Scientist: The target is the cell division protein ZapA from Acidobacteriota, possibly just one domain of it, and the binder is a nanobody.

Target sequence: MSVKGQLRACQDFLMVGMRSVERSSSLNSEAGRVLRACMDLVEQLVRQSENVKAAEVETTLNVLNKAAAEIQADEASATAVVSALRNAVGRLQALRAEMKGGEVAPR

Starting nanobody: QVQLQESGGGLVQAGGSLRLSCTTSGRISSIKAVSWFRQAPGEEREFVGAILWSGSKTYYADSVKGRFTISRDNAKNTFYLQMNSLKTEDTAVYYCAAVARPPDDSTEKEWYWGQGTQVTVSS

This is the structural model for those sequences.
């Protein structure tokens, strides 16, 4: 799967979580706000596509991973949001692994 | 064009504290996140923490959680990394990076890096 394809898969996973948030009217909940912020980060990676840098992937991966761990499980949408974030993390981990073959140092 | 400048690095004894600054300049429509990284000699770059656009949600690597705090001052276009209870293992060059949208929704660069500031923790 191409870099662009992997990043769009991340976006698709997060959109599944967002639809659950919308259906449960939880857009202004902590989980909803966190998911929207995470979607913004992934969108920026998608816009860069094949020009994405390892550090940008690393930042996004770490934020999503930590967010998934810190969301309180007290609403129906929280489970869907955590699942969406973890699936997206899995894709970013795969992308990071592919990029290590062509390692790019910080500027 | 957005530019980042780190400052506040230096030499400090273990157990001490230091505050790093990341000042943004240039025109941007919004900052989505600011992240801090560090790199020790001979090591790979390590994620330290990040702050998201909503202004208050922060995330940290396990190695620094509870000791480091990220904050921002919108009036000064500056982000801070407060480092407490410093250990010799925290010795590294620290970098800030920002995810930001250009004012014209240009497709040019949306991730910006500073040049780094050295932090040295002596025993």

Where does the nanobody sit?

Colleague: On a helical surface, where the target's nonpolar A37, L41, L45 and V63 lie among charged residues such as D40, E43, R47 and K66. Every structure and outcome here comes from prediction, not measurement. Numbering is sequential along each chain, not by an antibody scheme, and residues are the binder's unless assigned to the target.

Scientist: The starting design is the current lead. What does L52Y/R101Y do?

Colleague: It ranks far lower. In the lead, L52 of CDR2 rests against target A37 and V63, while R101 of CDR3 forms a salt bridge with target E43, close to the target's positive R47. Tyrosines might crowd the first site and would remove the charge at the second, but the variant cannot be placed reliably, so that is inference.

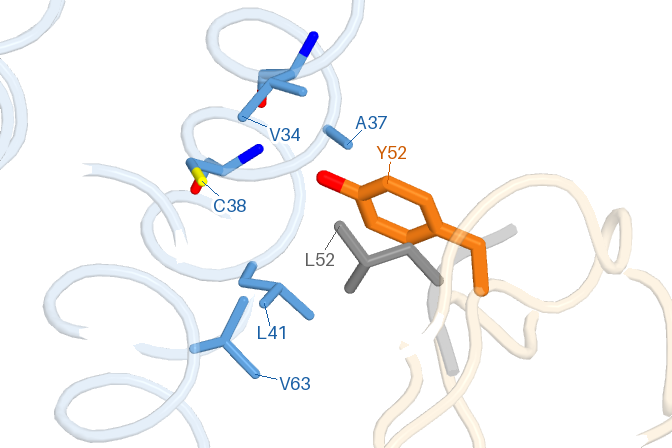
L52Y overlaid on the lead's pose near target A37, L41 and V63, with the old side chain gray, the new one orange and target residues blue. These views use one predicted model apiece and draw its polar contacts as dashes; the description keeps to bonds found in a majority of the models.

Scientist: How about A50P/D105S?

Colleague: That is computed to be strongly unfavorable. A50 in CDR2 only grazes target V63, and D105 in CDR3 grazes target R47, so these contacts explain little. No dependable pose emerges; proline may distort the backbone leading into CDR2.

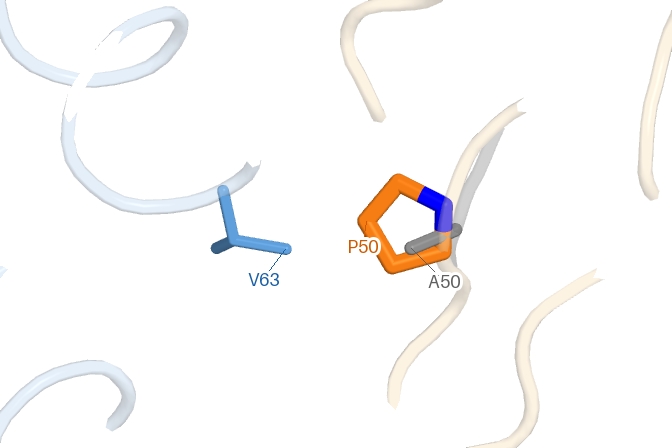
A50P overlaid on the lead's pose beside target V63.

Scientist: And S35H/K109W?

Colleague: It ranks lower. S35 in CDR1 lies against target T59, whereas K109 in CDR3 has no lasting contact. Both replacements introduce rings, but their placement is uncertain and neither can be singled out.

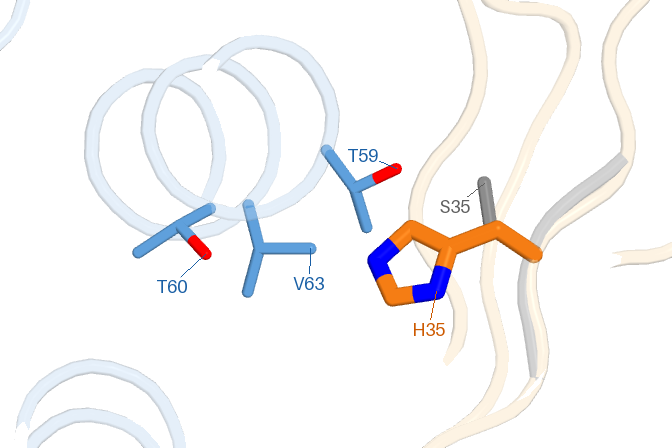
S35H superimposed on the lead's pose near target T59, T60 and V63.

Scientist: What happens with L52F/D105E?

Colleague: The design ranks far lower. D105E keeps the negative charge near target R47, while L52F puts a rigid ring where leucine meets target A37 and V63. A shape mismatch there is plausible, though there is no trustworthy pose to confirm it.

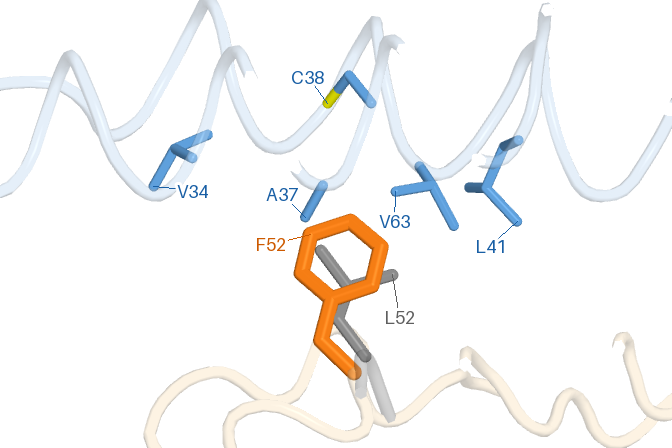
L52F with target V34, A37, C38, L41 and V63.

Scientist: How does A33M/S35E fare?

Colleague: It is computed to be very unfavorable. These small CDR1 residues face the target, A33 brushing its L41 and S35 meeting its T59. The new contacts are unresolved, but methionine needs more room, and glutamate might bury a charge without a partner.

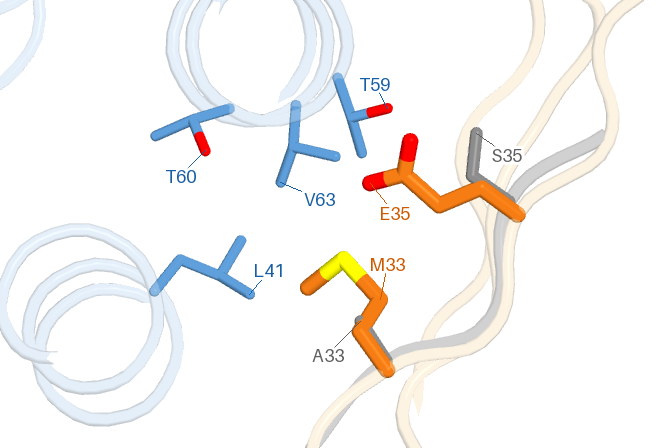
A33M/S35E overlaid on the lead's pose near target L41, T59 and V63.

Scientist: The next step is L52F/K57R. Where does it rank?

Colleague: Lower than the current lead. K57 in CDR2 forms salt bridges with target E30 and E70, which arginine could in principle keep. Phenylalanine again replaces the leucine against target A37 and V63, making it a suspect, although the variant's geometry is uncertain.

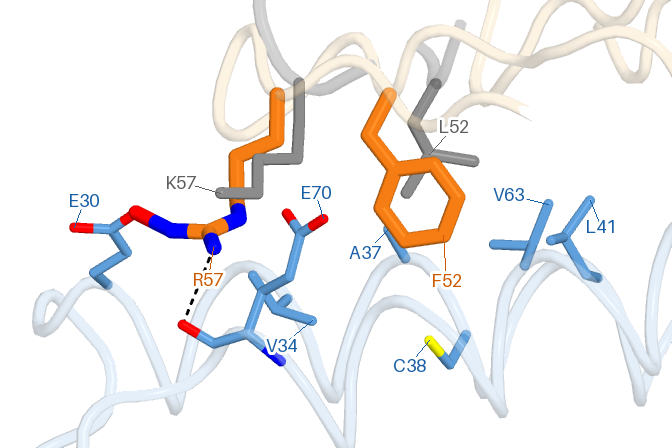
L52F/K57R with target E30, A37, V63 and E70.

Scientist: What about Y59D/D105L/S106A/W111P?

Colleague: That ranks far lower. Y59 in CDR2 covers target V63, K66, A67 and E70. W111 in CDR3 lies against target L45, E56 and T59 and hydrogen-bonds to target Q48. With no reliable new pose, losing both aromatics is the likeliest explanation, since D105 and S106 hardly engage the target.

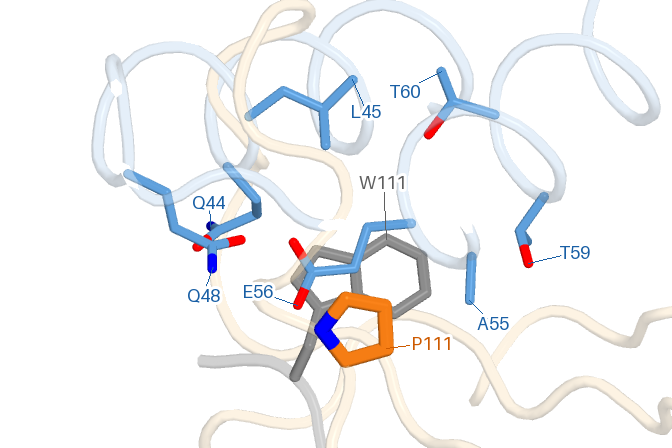
W111P superimposed on the lead's pose near target L45, Q48, E56 and T59.

Scientist: And L52F/R101S?

Colleague: It is computed to be strongly unfavorable. Serine cannot reproduce the salt bridge from R101 to target E43, and the leucine against target A37 and V63 again becomes a ring. The prediction settles on no clear arrangement, so either could matter.

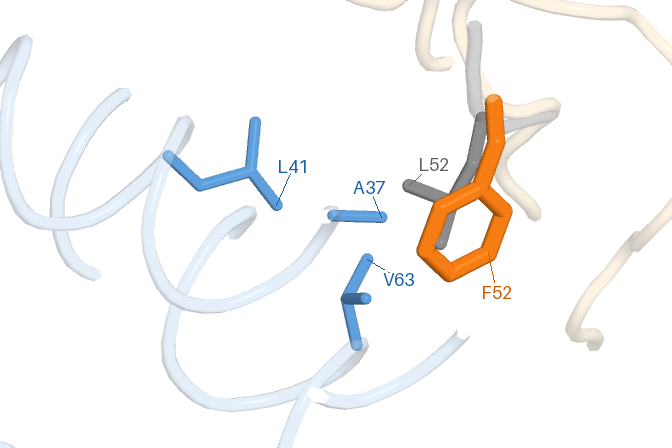
L52F overlaid on the lead's pose beside target A37, L41 and V63.

Scientist: What does S35K/R101I give?

Colleague: A far lower rank. Isoleucine gives up the ion pair with target E43, and lysine puts a charge where serine meets target T59. Its position is unclear, but variants with either charge at 35 have now lost, hinting that this spot prefers neutral residues.

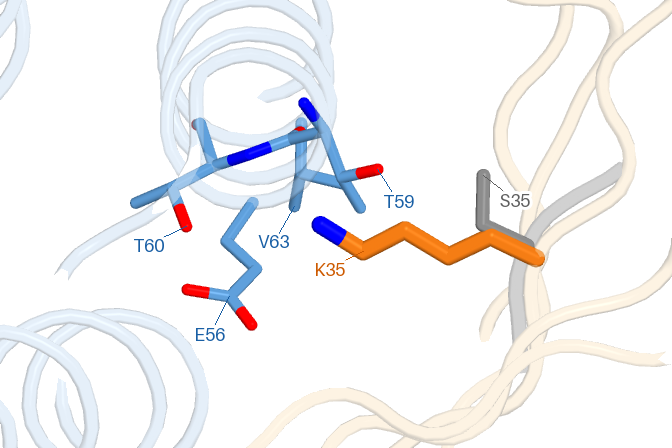
S35K laid onto the lead's pose near target E56, T59, T60 and V63.

Scientist: How does V99P/E110R compare?

Colleague: It ranks lower. In the lead's CDR3, V99 touches target L41 and Q44, and E110 lies along target Q44 and R47, pairing with the latter's charge. Proline may reshape the loop, and arginine cannot keep that salt bridge. The two effects are inseparable here, and the new pose is unreliable.

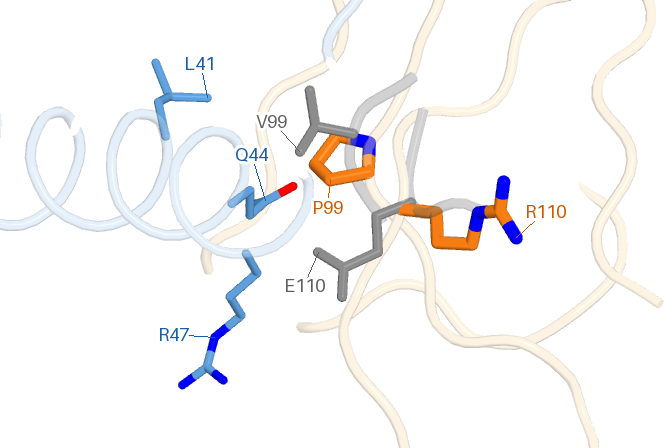
V99P/E110R with target L41, Q44 and R47.

Scientist: What of K32N/L52M/V99L/W111K?

Colleague: The combination is computed to be unfavorable. K32 in CDR1 loses the charge that pairs with target D40, and W111 loses the ring that covers target L45. Positions 52 and 99 stay hydrophobic but change shape. No convincing pose is available to show which matters most.

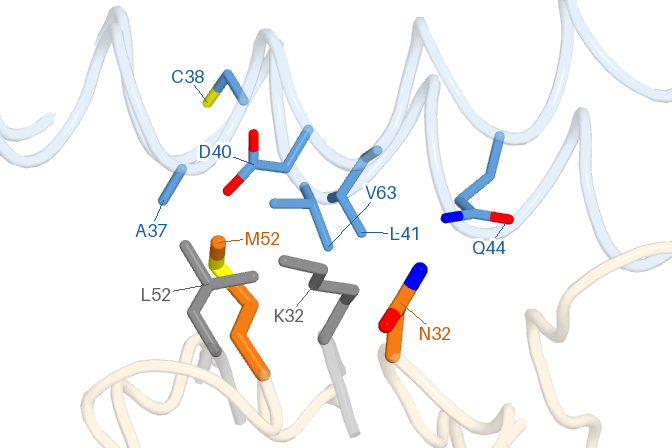
K32N/L52M with target A37, D40, L41 and V63.

Scientist: And G55V/R101K?

Colleague: It ranks far higher and becomes the current lead. G55 in CDR2 has no persistent contact, whereas valine rests against target R33, probably using that arginine's nonpolar stem. K101 holds no steady contact, giving up the salt bridge to target E43.

Elsewhere, framework F37 gains contact with target A55, and K57 settles against target E30 while losing its bridge to target E70. The added packing could explain the gain, but neither replacement is tested alone.

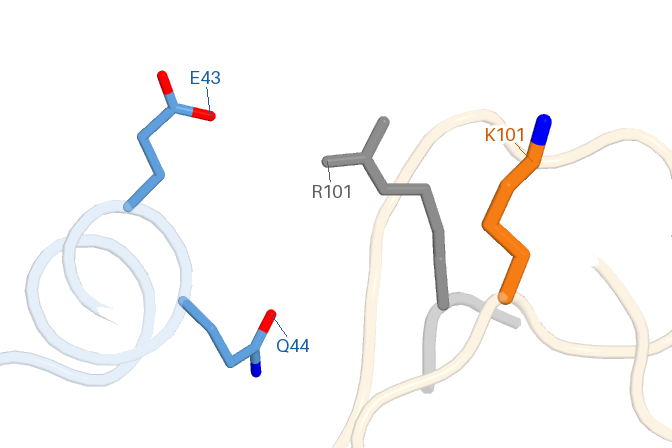
R101K beside target E43 and Q44.

Scientist: From that lead, what does K32L/E110T do?

Colleague: It is computed to be favorable, and both replacements carry forward. In the preceding lead, K32 only skims target D40, and E110 skims target Q44 and R47, so their charges probably contribute little. L32 now nestles against target D40, L41 and Q44, and T110 meets target Q44.

S35 loses its hydrogen bond and packing with target T59. The result suggests that closer packing around target L41 and Q44 outweighs this loss.

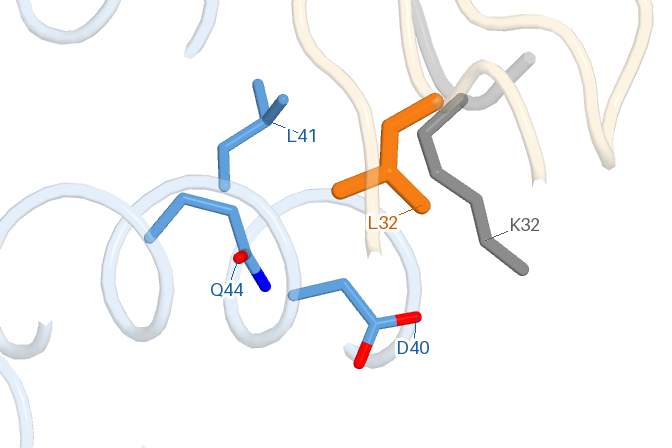
K32L with target D40, L41 and Q44.

Scientist: How about V55G/K101R?

Colleague: That ranks lower, so the lead stays. Glycine gives up the contact with target R33, and L52 no longer lies against target L41. At 101, lysine brushes target D40, E43 and Q44, and arginine brushes target D40 and Q44. Since both engage so lightly, I infer that losing valine is the more likely cost.

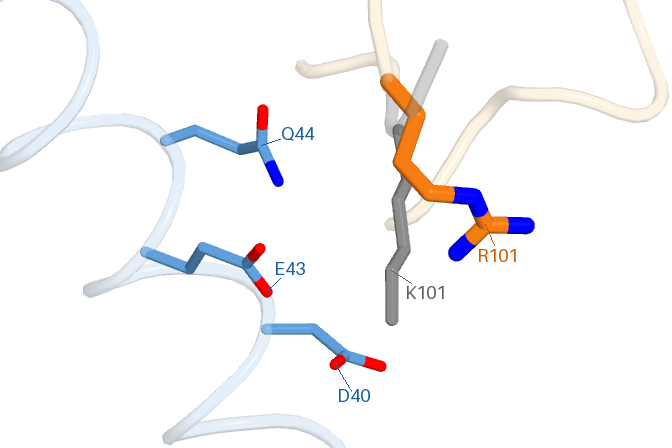
K101R near target D40, E43 and Q44.

Scientist: What happens with S35Y/A100R/K101R/T110R?

Colleague: It ranks higher and takes over as the current lead. Where S35 scarcely reaches target T59, tyrosine spans target T59 and V63, so a large neutral ring can fit. R101 now forms salt bridges with target D40 and E43, which lysine only brushes. R100, like the alanine before it, just grazes target Q44.

T110 meets only target Q44, while R110 hydrogen-bonds to it and extends along target R47 and Q48, despite the nearby like charge. K57 regains its bridge to target E70, and W111 trades target T59 for target Q44. The credit belongs to the set. Arginines at 101 and 110 both appear in earlier losing steps, so their value may depend on their companions.

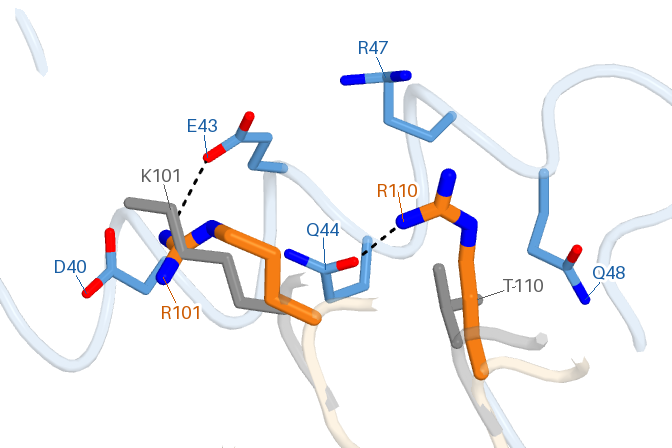
K101R/T110R with target D40, E43, Q44, R47 and Q48.

Scientist: Where does L32W/Y35I rank?

Colleague: Far lower. Tryptophan touches target A37 and D40 but abandons leucine's contacts with target L41 and Q44. Isoleucine keeps target T59 without reaching target V63. L52 also loses target A37 and L41, and R101 loses its bridge to target E43.

New contacts from V99 to target L41 and from W113 to target E56 do not compensate. The pair seems to disturb the fit across the nonpolar center.

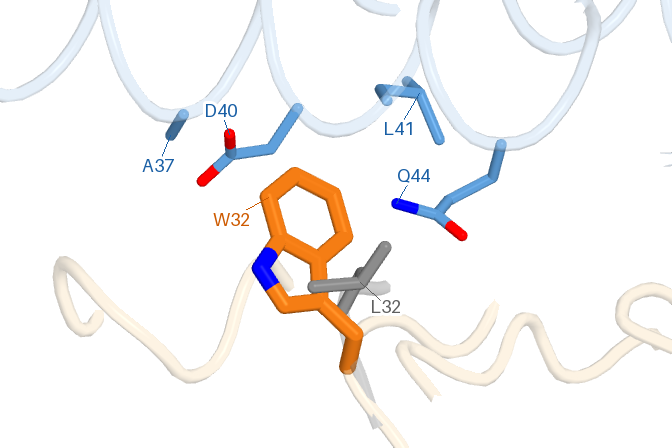
L32W with target A37, D40, L41 and Q44.

Scientist: And Y35L/Y59W?

Colleague: It is computed to be unfavorable. W59 keeps tyrosine's contacts, adds target V34 and hydrogen-bonds to target E70. However, L35 retains only target T59, and W111 loses its packing against target Q44 and Q48. Both aliphatic replacements at 35 miss target V63, suggesting that tyrosine's reach matters, although neither is isolated.

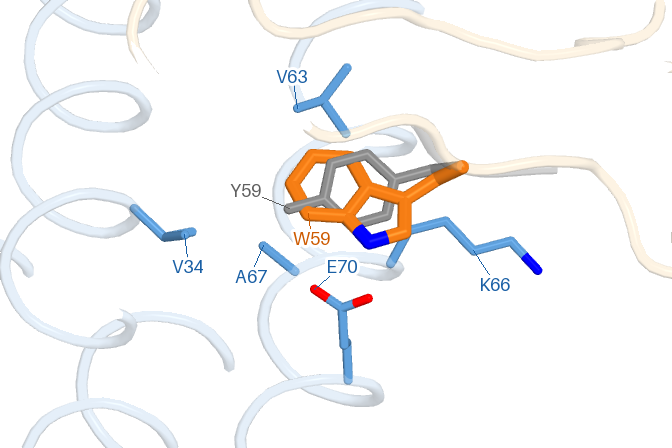
Y59W with target V34, V63, K66, A67 and E70.

Scientist: Which design ranks highest overall?

Colleague: The one carrying K32L/S35Y/G55V/A100R/E110R relative to the start, with position 101 back at arginine. It ranks far higher than the starting design, and its interface is predicted with confidence.

Final sequence: QVQLQESGGGLVQAGGSLRLSCTTSGRISSILAVYWFRQAPGEEREFVGAILWSVSKTYYADSVKGRFTISRDNAKNTFYLQMNSLKTEDTAVYYCAAVRRPPDDSTEKRWYWGQGTQVTVSS

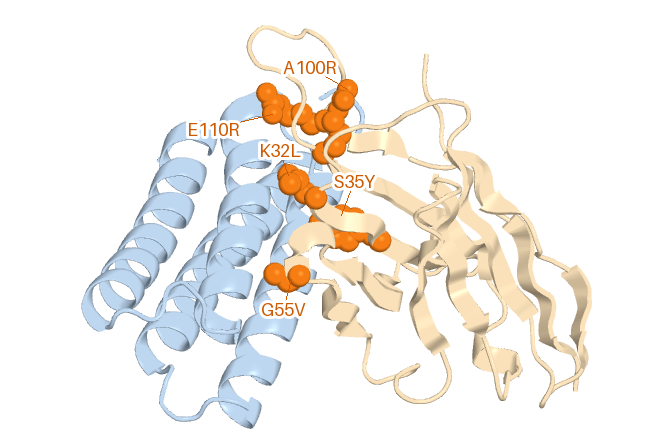
The whole final complex, with the target pale blue, the binder pale orange and side chains that differ from the start as orange spheres.

Scientist: So what does this target want from a binder?

Colleague: The predictions favor well-fitted nonpolar coverage of target A37, L41 and V63, with leucines at 32 and 52 and a tyrosine at 35 that also meets target T59. Valine at 55 extends this to target R33. Aromatics flank the center, Y59 against target V63, K66, A67 and E70, and W111 against target Q44, L45, Q48 and E56. The framework contributes too, with F37 and W113 on target T59 and F47 on target N62.

Around that packing, they favor complementary charges: K57 for target E30 and E70, R101 for target D40 and E43, D62 for target K66, and the binder's E44 for target K100. Target Q44 is met by the compact V99 and the long, hydrogen-bonding R110.

The predictions disfavor variants with rings at 52, tryptophan at 32, charged or branched aliphatic residues at 35, prolines at 50, 99 or 111, or no aromatic at 59 or 111. Because every step combines replacements, these are patterns across variants, and each single residue's share remains an inference.